Designing a minibinder against a bacterial metallophosphoesterase

Our target is a bacterial metallophosphoesterase: MTGSNGVEVGVLNIMGTVFMHPTLDCPFRCVDDVLTRKPETLKVILVDFHAEATSEKVAMGWYLDGRVSGVVGTHTHVPTADERVLPKGTAHISDVGMTGCYNSVIGVETSGILKRFVDRVPERMEPASGPGSVCGVVIDVDETSGLSRSIERVRVDEN

Our starting point is this 87-residue minibinder: MKELLFKLIKIIARFLVKIIKKKESNIYEVFILTPDDTYMFFFSDDEEALEELKKKLKKEYKDEKNKASINFKKSSRYILIFEVLLQ

A model of the two together, with the target as the first chain:
Amino acid sequence: MTGSNGVEVGVLNIMGTVFMHPTLDCPFRCVDDVLTRKPETLKVILVDFHAEATSEKVAMGWYLDGRVSGVVGTHTHVPTADERVLPKGTAHISDVGMTGCYNSVIGVETSGILKRFVDRVPERMEPASGPGSVCGVVIDVDETSGLSRSIERVRVDEN
Amino acid sequence: MKELLFKLIKIIARFLVKIIKKKESNIYEVFILTPDDTYMFFFSDDEEALEELKKKLKKEYKDEKNKASINFKKSSRYILIFEVLLQ
């Protein structure tokens, strides 16, 4: 991607393996292959690490510290409060969280999912309905170095 | 600069939540600031939700100096990238 001033922005979507499908390739080596092949002029790089295990998410942040602009986790739907700029300048957060209805069990209507967990009765999971919230992060990146100055969580409620 | 971004996020929230409820899907958001630009990244497994979001963003910013670019990955996740020129 090239911005209005000629800045290229790279985006990688990587799937984690722990508590995921067992046939997935190693995400750390996958990222290495991509970074080895990238143009030297590509400085701003965002990694979406779609993973379940917190340890794998945190490990990916450290693995890429100093090599990319940001490593953000997705998948678990729950925003984490561990956002930080790592020592070599990579922004990291274990999960940015979903945008959706938070009066829910991670997006699912509470009544049905509770029957499934508590009563162990098969129940159709229905999407939650109610006020929604936007969750995300804002990353301030130095386009020359590709390293980040700050990361901040945002949450904007519908009302 | 961040103040302008938060105003934009509030505007986008008006229809982002509506799209998510209508499509019954999840969208993740990451915003990147550089000195001259703002990039908005939206990730979802629901291509139709991202397409609807794209249409709303293009309509909202059609006559602006802001630019929108879209990058769809051929993976299990789709990406919408929207570039905004901050003043």

The binder's first strand pairs with the target's strand at Val137 to Val141, while its helix lies over the target's Val134, Val154 and Val156. The binder's sheet covers a greasy patch formed by the target's Val9, Val11 and Leu46, and reaches polar ground at Asp48, His50 and His77.

Nothing here is measured at the bench: the structures are predicted, and each effect is judged from a computed rating of the interface. All substitutions are in the binder, and each candidate is built on, and compared with, the best design so far, which I call the template.

1. We begin with L33K and F41V, which I'd call a heavy loss for predicted binding. The candidate has no reliable pose. In the template, Leu33 pairs through its backbone with the target's Ile139 and Val141, and Phe41 covers the target's Val9, Val11 and Leu46. Lysine can keep backbone bonds, whereas a small valine may leave that patch underfilled, but this pair cannot separate the effects.

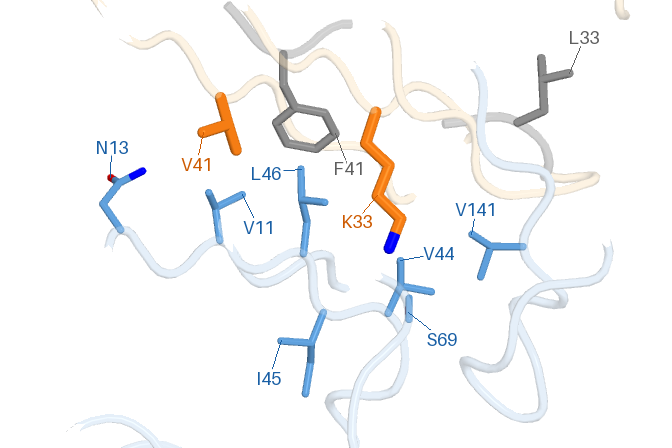
L33K and F41V on the template's pose near target Val11, Leu46 and Val141, with old side chains gray, new ones orange and target residues blue. In every panel, a dashed line is a polar contact in that particular model; a bond that most other predictions lack is treated as absent in the text.

2. Set against the template, the F6Y and K21A candidate has far inferior predicted binding, and no convincing placement. The binder's helix uses Phe6 to touch the target's Val154, and Lys21 to bond with its Gly130 backbone and Glu158. Alanine can make neither of the lysine's bonds, and tyrosine brings a hydroxyl to a greasy contact. Either could matter.

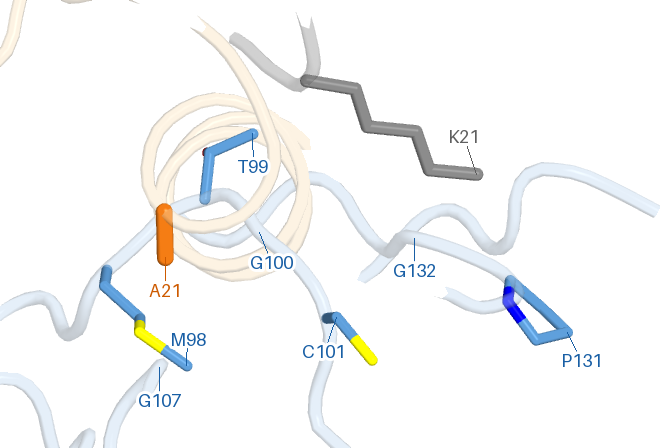
K21A on the template's pose near target Thr99, Pro131 and Gly132.

3. Next come I27H and Y28E, and the predicted consequence is a large loss, leaving the pose uncertain. The template's Ile27 makes a backbone bond to the target's Thr99, while Tyr28 nestles against its Thr74, Val96, Gly97 and Met98. Putting a negative charge in that largely nonpolar recess is plausibly costly, though the histidine may contribute.

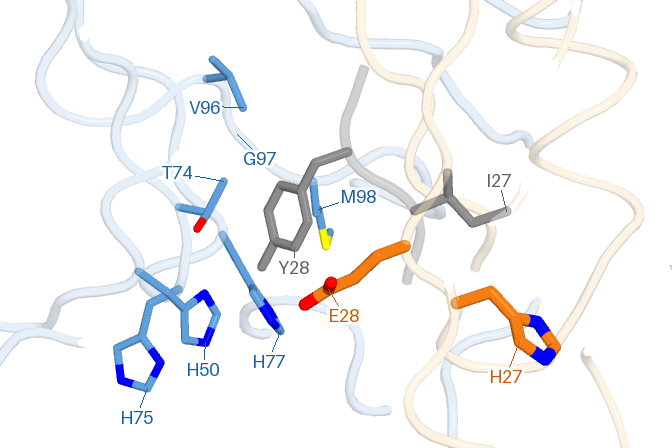
Y28E and I27H on the template's pose near target Thr74, His77 and Met98.

4. With L33Y and K73L, the binder should bind far less avidly than the template, and it finds no dependable pose. Leu33 rests on the target's Val138, where a bulky ring might disturb the strand pairing. The binder's Lys73 only grazes the target's Val11 and Asn13, so its contacts offer little explanation.

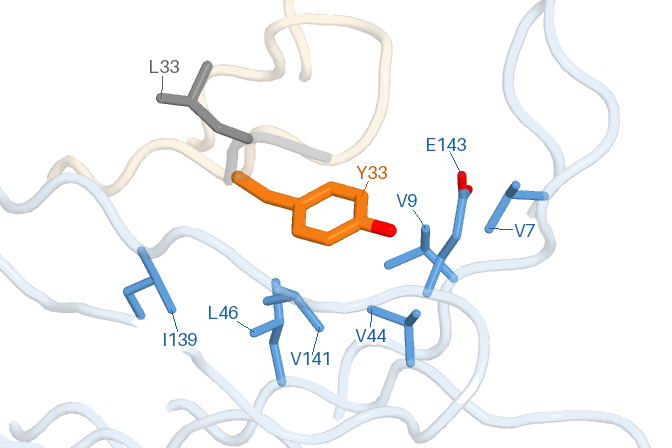
L33Y near target Ile139, Val141 and Glu143.

5. So, N71A with R77M versus the template: the candidate is predicted to bind much more weakly, without a settled pose. The binder's Asn71 hardly meets the target, but Arg77 forms a salt bridge with the target's Asp48 and a hydrogen bond with His50. Methionine offers length without charge or hydrogen-bond donors, making it the likelier cause.

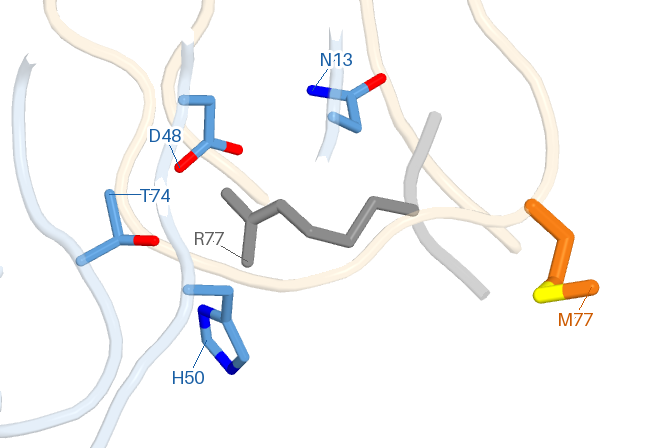
R77M on the template's pose near target Asp48 and His50.

6. F31L with E83S I'd call a severe setback for predicted binding, and the placement is unreliable. The template's Phe31 sits in the middle of the strand pairing and leans on the target's Val138, while Glu83 hydrogen-bonds to the target's Ser4. Both replacements are smaller, so lost packing or lost reach could be responsible.

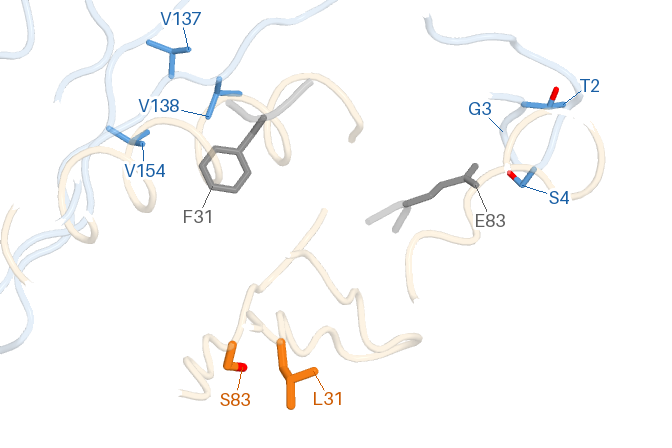
E83S and F31L on the template's pose near target Ser4 and Val138.

7. The K2M and N71R candidate, compared with the template, is far inferior in modelled binding, with no trustworthy pose. Methionine cannot keep the salt bridge from the binder's Lys2 to the target's Glu152, and Asn71 merely brushes the target's Met1. Such peripheral contacts don't readily explain so large a drop.

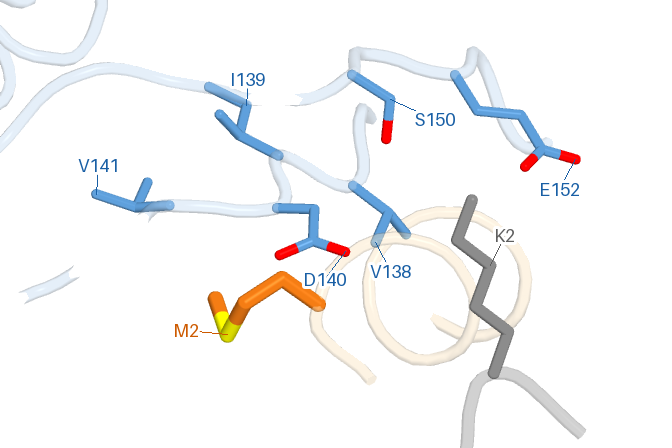
K2M on the template's pose near target Asp140 and Glu152.

8. Now take V17I and N26E, whose predicted effect on complex formation is a gain. On the helix, Ile17 keeps valine's contacts with the target's Gly132 and Glu158, and its extra carbon reaches Val134. In the following loop, Glu26 retains asparagine's hydrogen bond to the target's His77 and also packs against it. Longer side chains seem to fit both spots, though the credit is shared. This becomes the template.

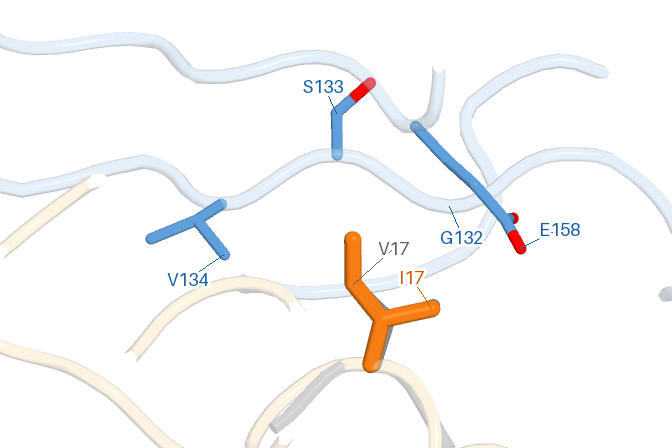
V17I near target Gly132, Val134 and Glu158.

9. The binder with L16M and I79D should bind less avidly than the template. On the helix, Met16 trades leucine's contact with the target's Val134 for Thr99. In the sheet, Ile79 packs on the target's Val11 and Asn13, which Asp79 scarcely reaches. I suspect the short, charged aspartate suits this patch poorly. We keep the template.

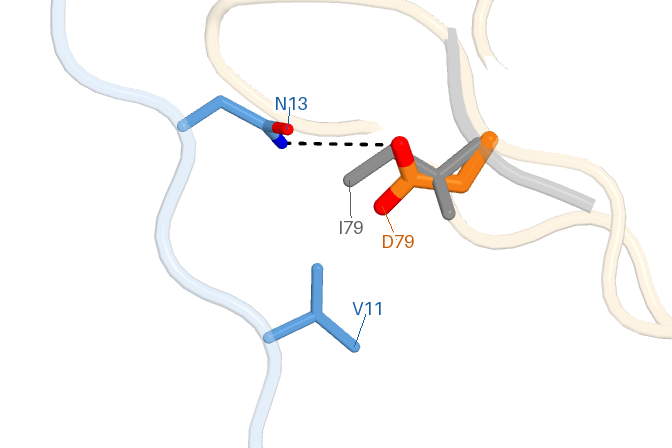
I79D near target Val11 and Asn13.

10. Then T34K with P35G versus the template: the candidate is predicted to bind more tightly. At the end of the binder's paired strand, Lys34 keeps threonine's contact with the target's Glu143 and adds a salt bridge to Glu8. Gly35 gives up proline's contact with Glu143. A positive charge suits this acidic corner, and glycine may let the turn adjust. We carry both forward.

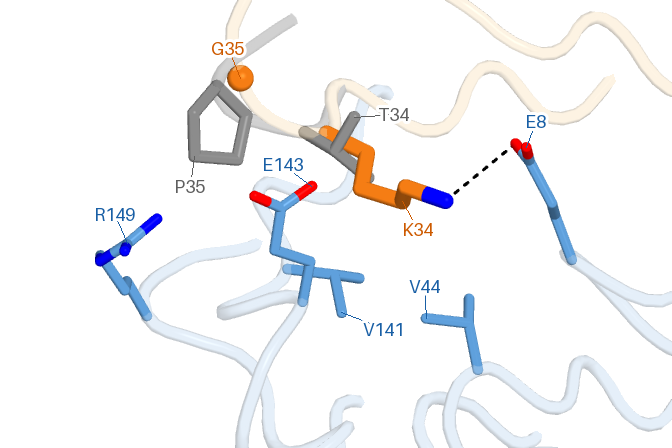
T34K and P35G near target Glu8, Val141 and Glu143.

11. I'd call K34H with R77L a major loss for predicted binding, with no credible pose. The pair gives up Lys34's salt bridge to the target's Glu8 and Arg77's to Asp48. Both candidates that make position 77 nonpolar fare badly, which points toward the arginine, although neither changes it alone.

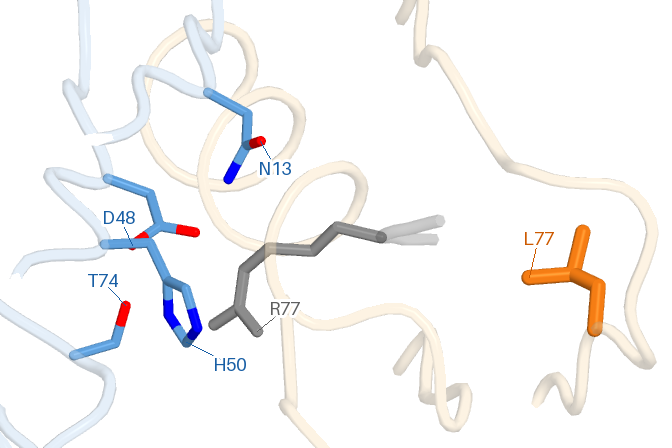
R77L on the template's pose near target Asp48, His50 and Thr74.

12. A candidate with E24K, E29V and L33K is set against the template, and its predicted binding is superior. Lys24 touches the target's Pro127 just as glutamate does. Val29 gives up a hydrogen bond to the target's Thr99 and makes only glancing contacts, but valine favors strands. Lys33 keeps the backbone pairing and lies against the target's Asp140. Extra positive charge may help, though the contacts single out no cause. All three enter the template, and Lys33's presence casts suspicion on F41V in the first candidate.

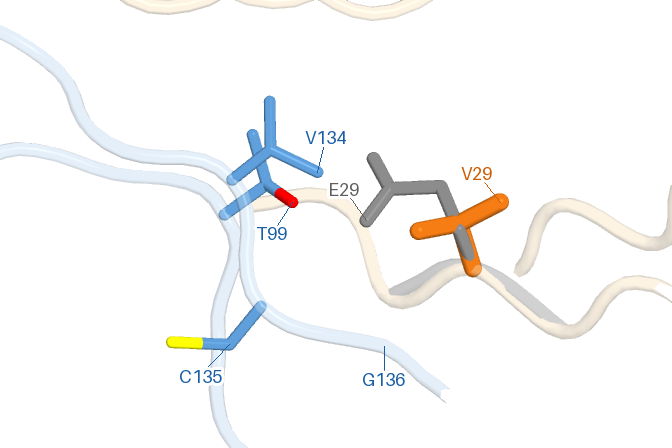
E29V near target Thr99, Val134 and Cys135.

13. For Y28N, Y39F and S69E, the predicted consequence is no real difference. Asn28 still touches the target's Thr74 and Val96, loses Met98, and bonds to the backbone of Gly97 instead of His75. Phe39 loses tyrosine's hydrogen bond to the target's Glu8 but stays on Val9, which the binder's Glu69 now also touches. A ring at 28 appears dispensable here, and the template stays.

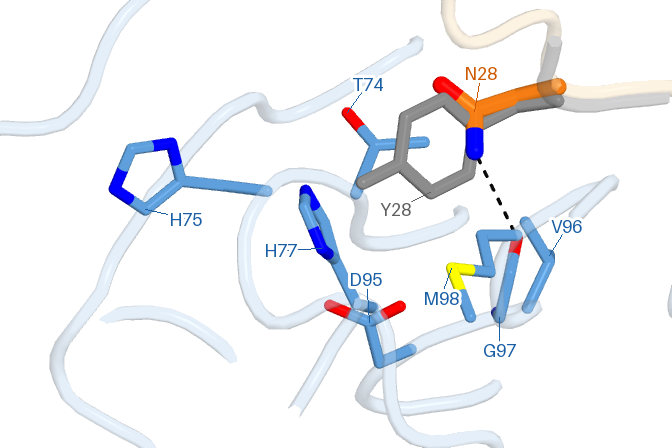
Y28N near target Thr74, Val96 and Gly97.

14. With L16M and I20Y, the binder should bind about as avidly as the template. Met16 matches leucine's contacts with the target's Thr99 and Val134. Tyr20 extends isoleucine's reach from the target's Thr99 and Gly100 to Cys101, without evident benefit, so neither is kept. Methionine's tolerance here suggests that I79D drives the ninth candidate's loss.

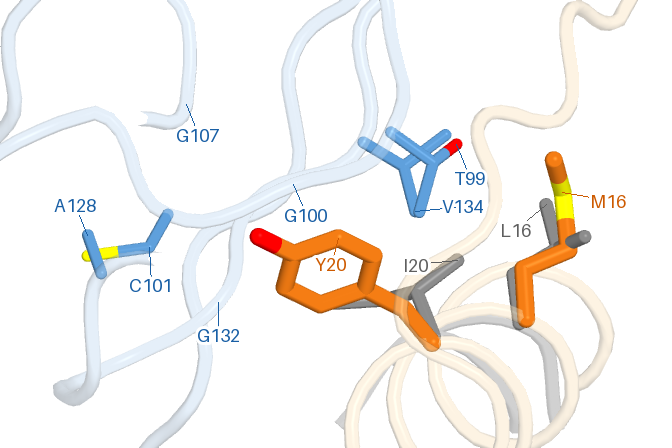
I20Y and L16M near target Thr99, Cys101 and Val134.

15. So, I20L with E26D versus the template: the candidate is predicted to bind more weakly. Leu20 keeps the target's Thr99 but loses Gly100. The shorter Asp26 hydrogen-bonds to the target's His77 but misses Met98, which glutamate touches. The binder's neighboring Ile27 also loses a hydrogen bond to Thr99. Together they seem to loosen the fit against these target loops.

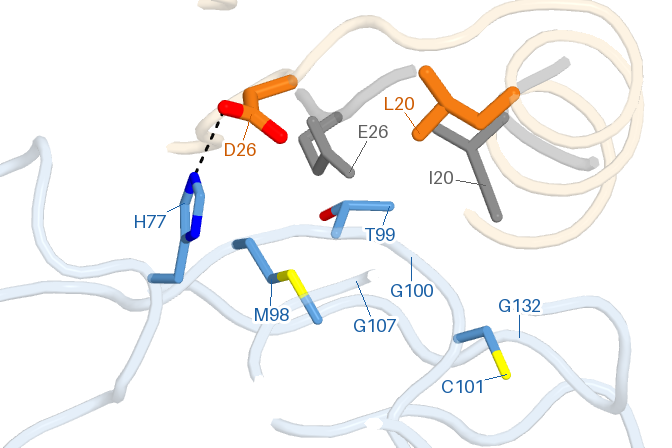
E26D and I20L near target His77, Met98 and Gly100.

16. L16M, I20Y and E64I together I'd call neutral for predicted binding. Met16 again matches leucine, and Tyr20 again reaches the target's Cys101. The binder's loop position 64 makes no lasting contact as either glutamate or isoleucine. Elsewhere, Lys34 loses its salt bridge to the target's Glu8, so that bond may not be essential. The template stands.

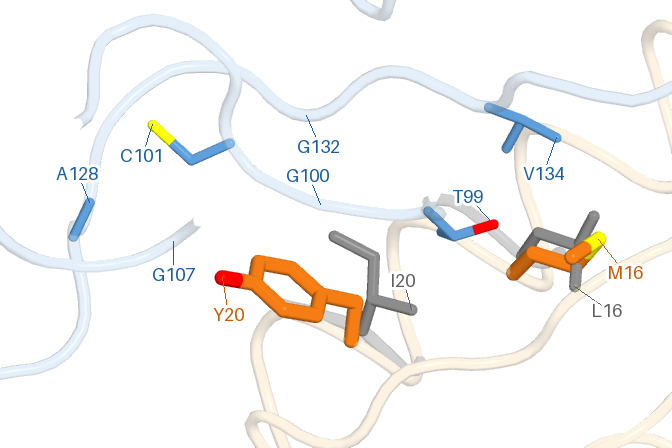
I20Y and L16M near target Gly100, Cys101 and Val134.

17. Set against the template, the I20Y and Y39F candidate is indistinguishable in predicted binding. Tyr20 adds contact with the target's Cys101, while Phe39 packs on the target's Glu8 and Val9 without tyrosine's hydrogen bond. The hydroxyl at 39 seems optional, and a larger contact at 20 brings no apparent reward.

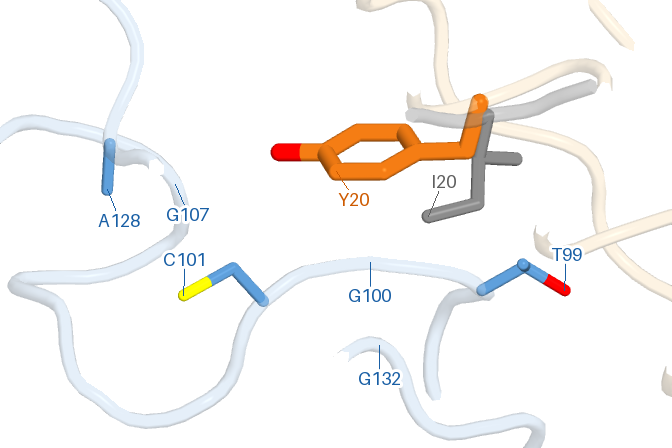
I20Y near target Thr99, Gly100 and Cys101.

The best design is the twelfth candidate, carrying V17I, E24K, N26E, E29V, L33K, T34K and P35G. Its modelled interface is confident, and its predicted binding is far better than the starting design's.

Here is its sequence: MKELLFKLIKIIARFLIKIIKKKKSEIYVVFIKKGDDTYMFFFSDDEEALEELKKKLKKEYKDEKNKASINFKKSSRYILIFEVLLQ

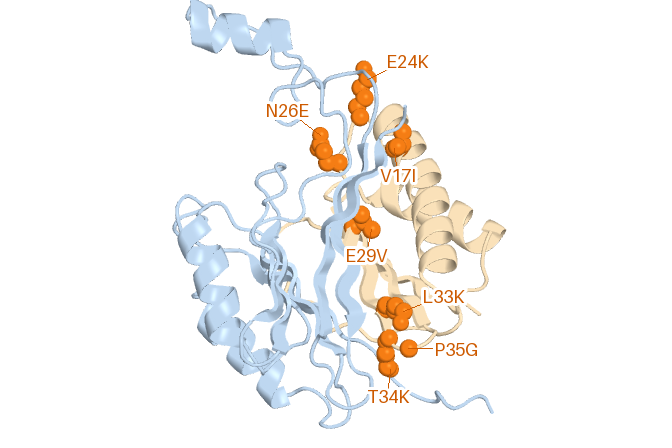
The final complex, with the target pale blue, the binder pale orange and side chains that differ from the start as orange spheres.

What does this target want from a binder? The predictions favor a strand whose positions 31 and 33 pair with the target's Val137 to Val141. Around it, they favor hydrophobic side chains: the binder's Val30, Ile32, Phe41, Phe43 and Ile79 over the surface around the target's Val11 and Leu46, and helix positions 16, 17 and 20 against the target's Val134 and Thr99 loop. At the edges, they favor Arg77 facing the target's Asp48 and His50, the long Glu26 beside its His77 and Met98, and lysines at 21, 33 and 34 near its acidic residues.

Methionine at 16, tyrosine at 20, asparagine at 28 and phenylalanine at 39 appear tolerated. The predictions argue against a nonpolar residue at 77, acids at 28 or 79, and shortening 26 or 41. Since substitutions always come in groups here, each of these preferences is an inference.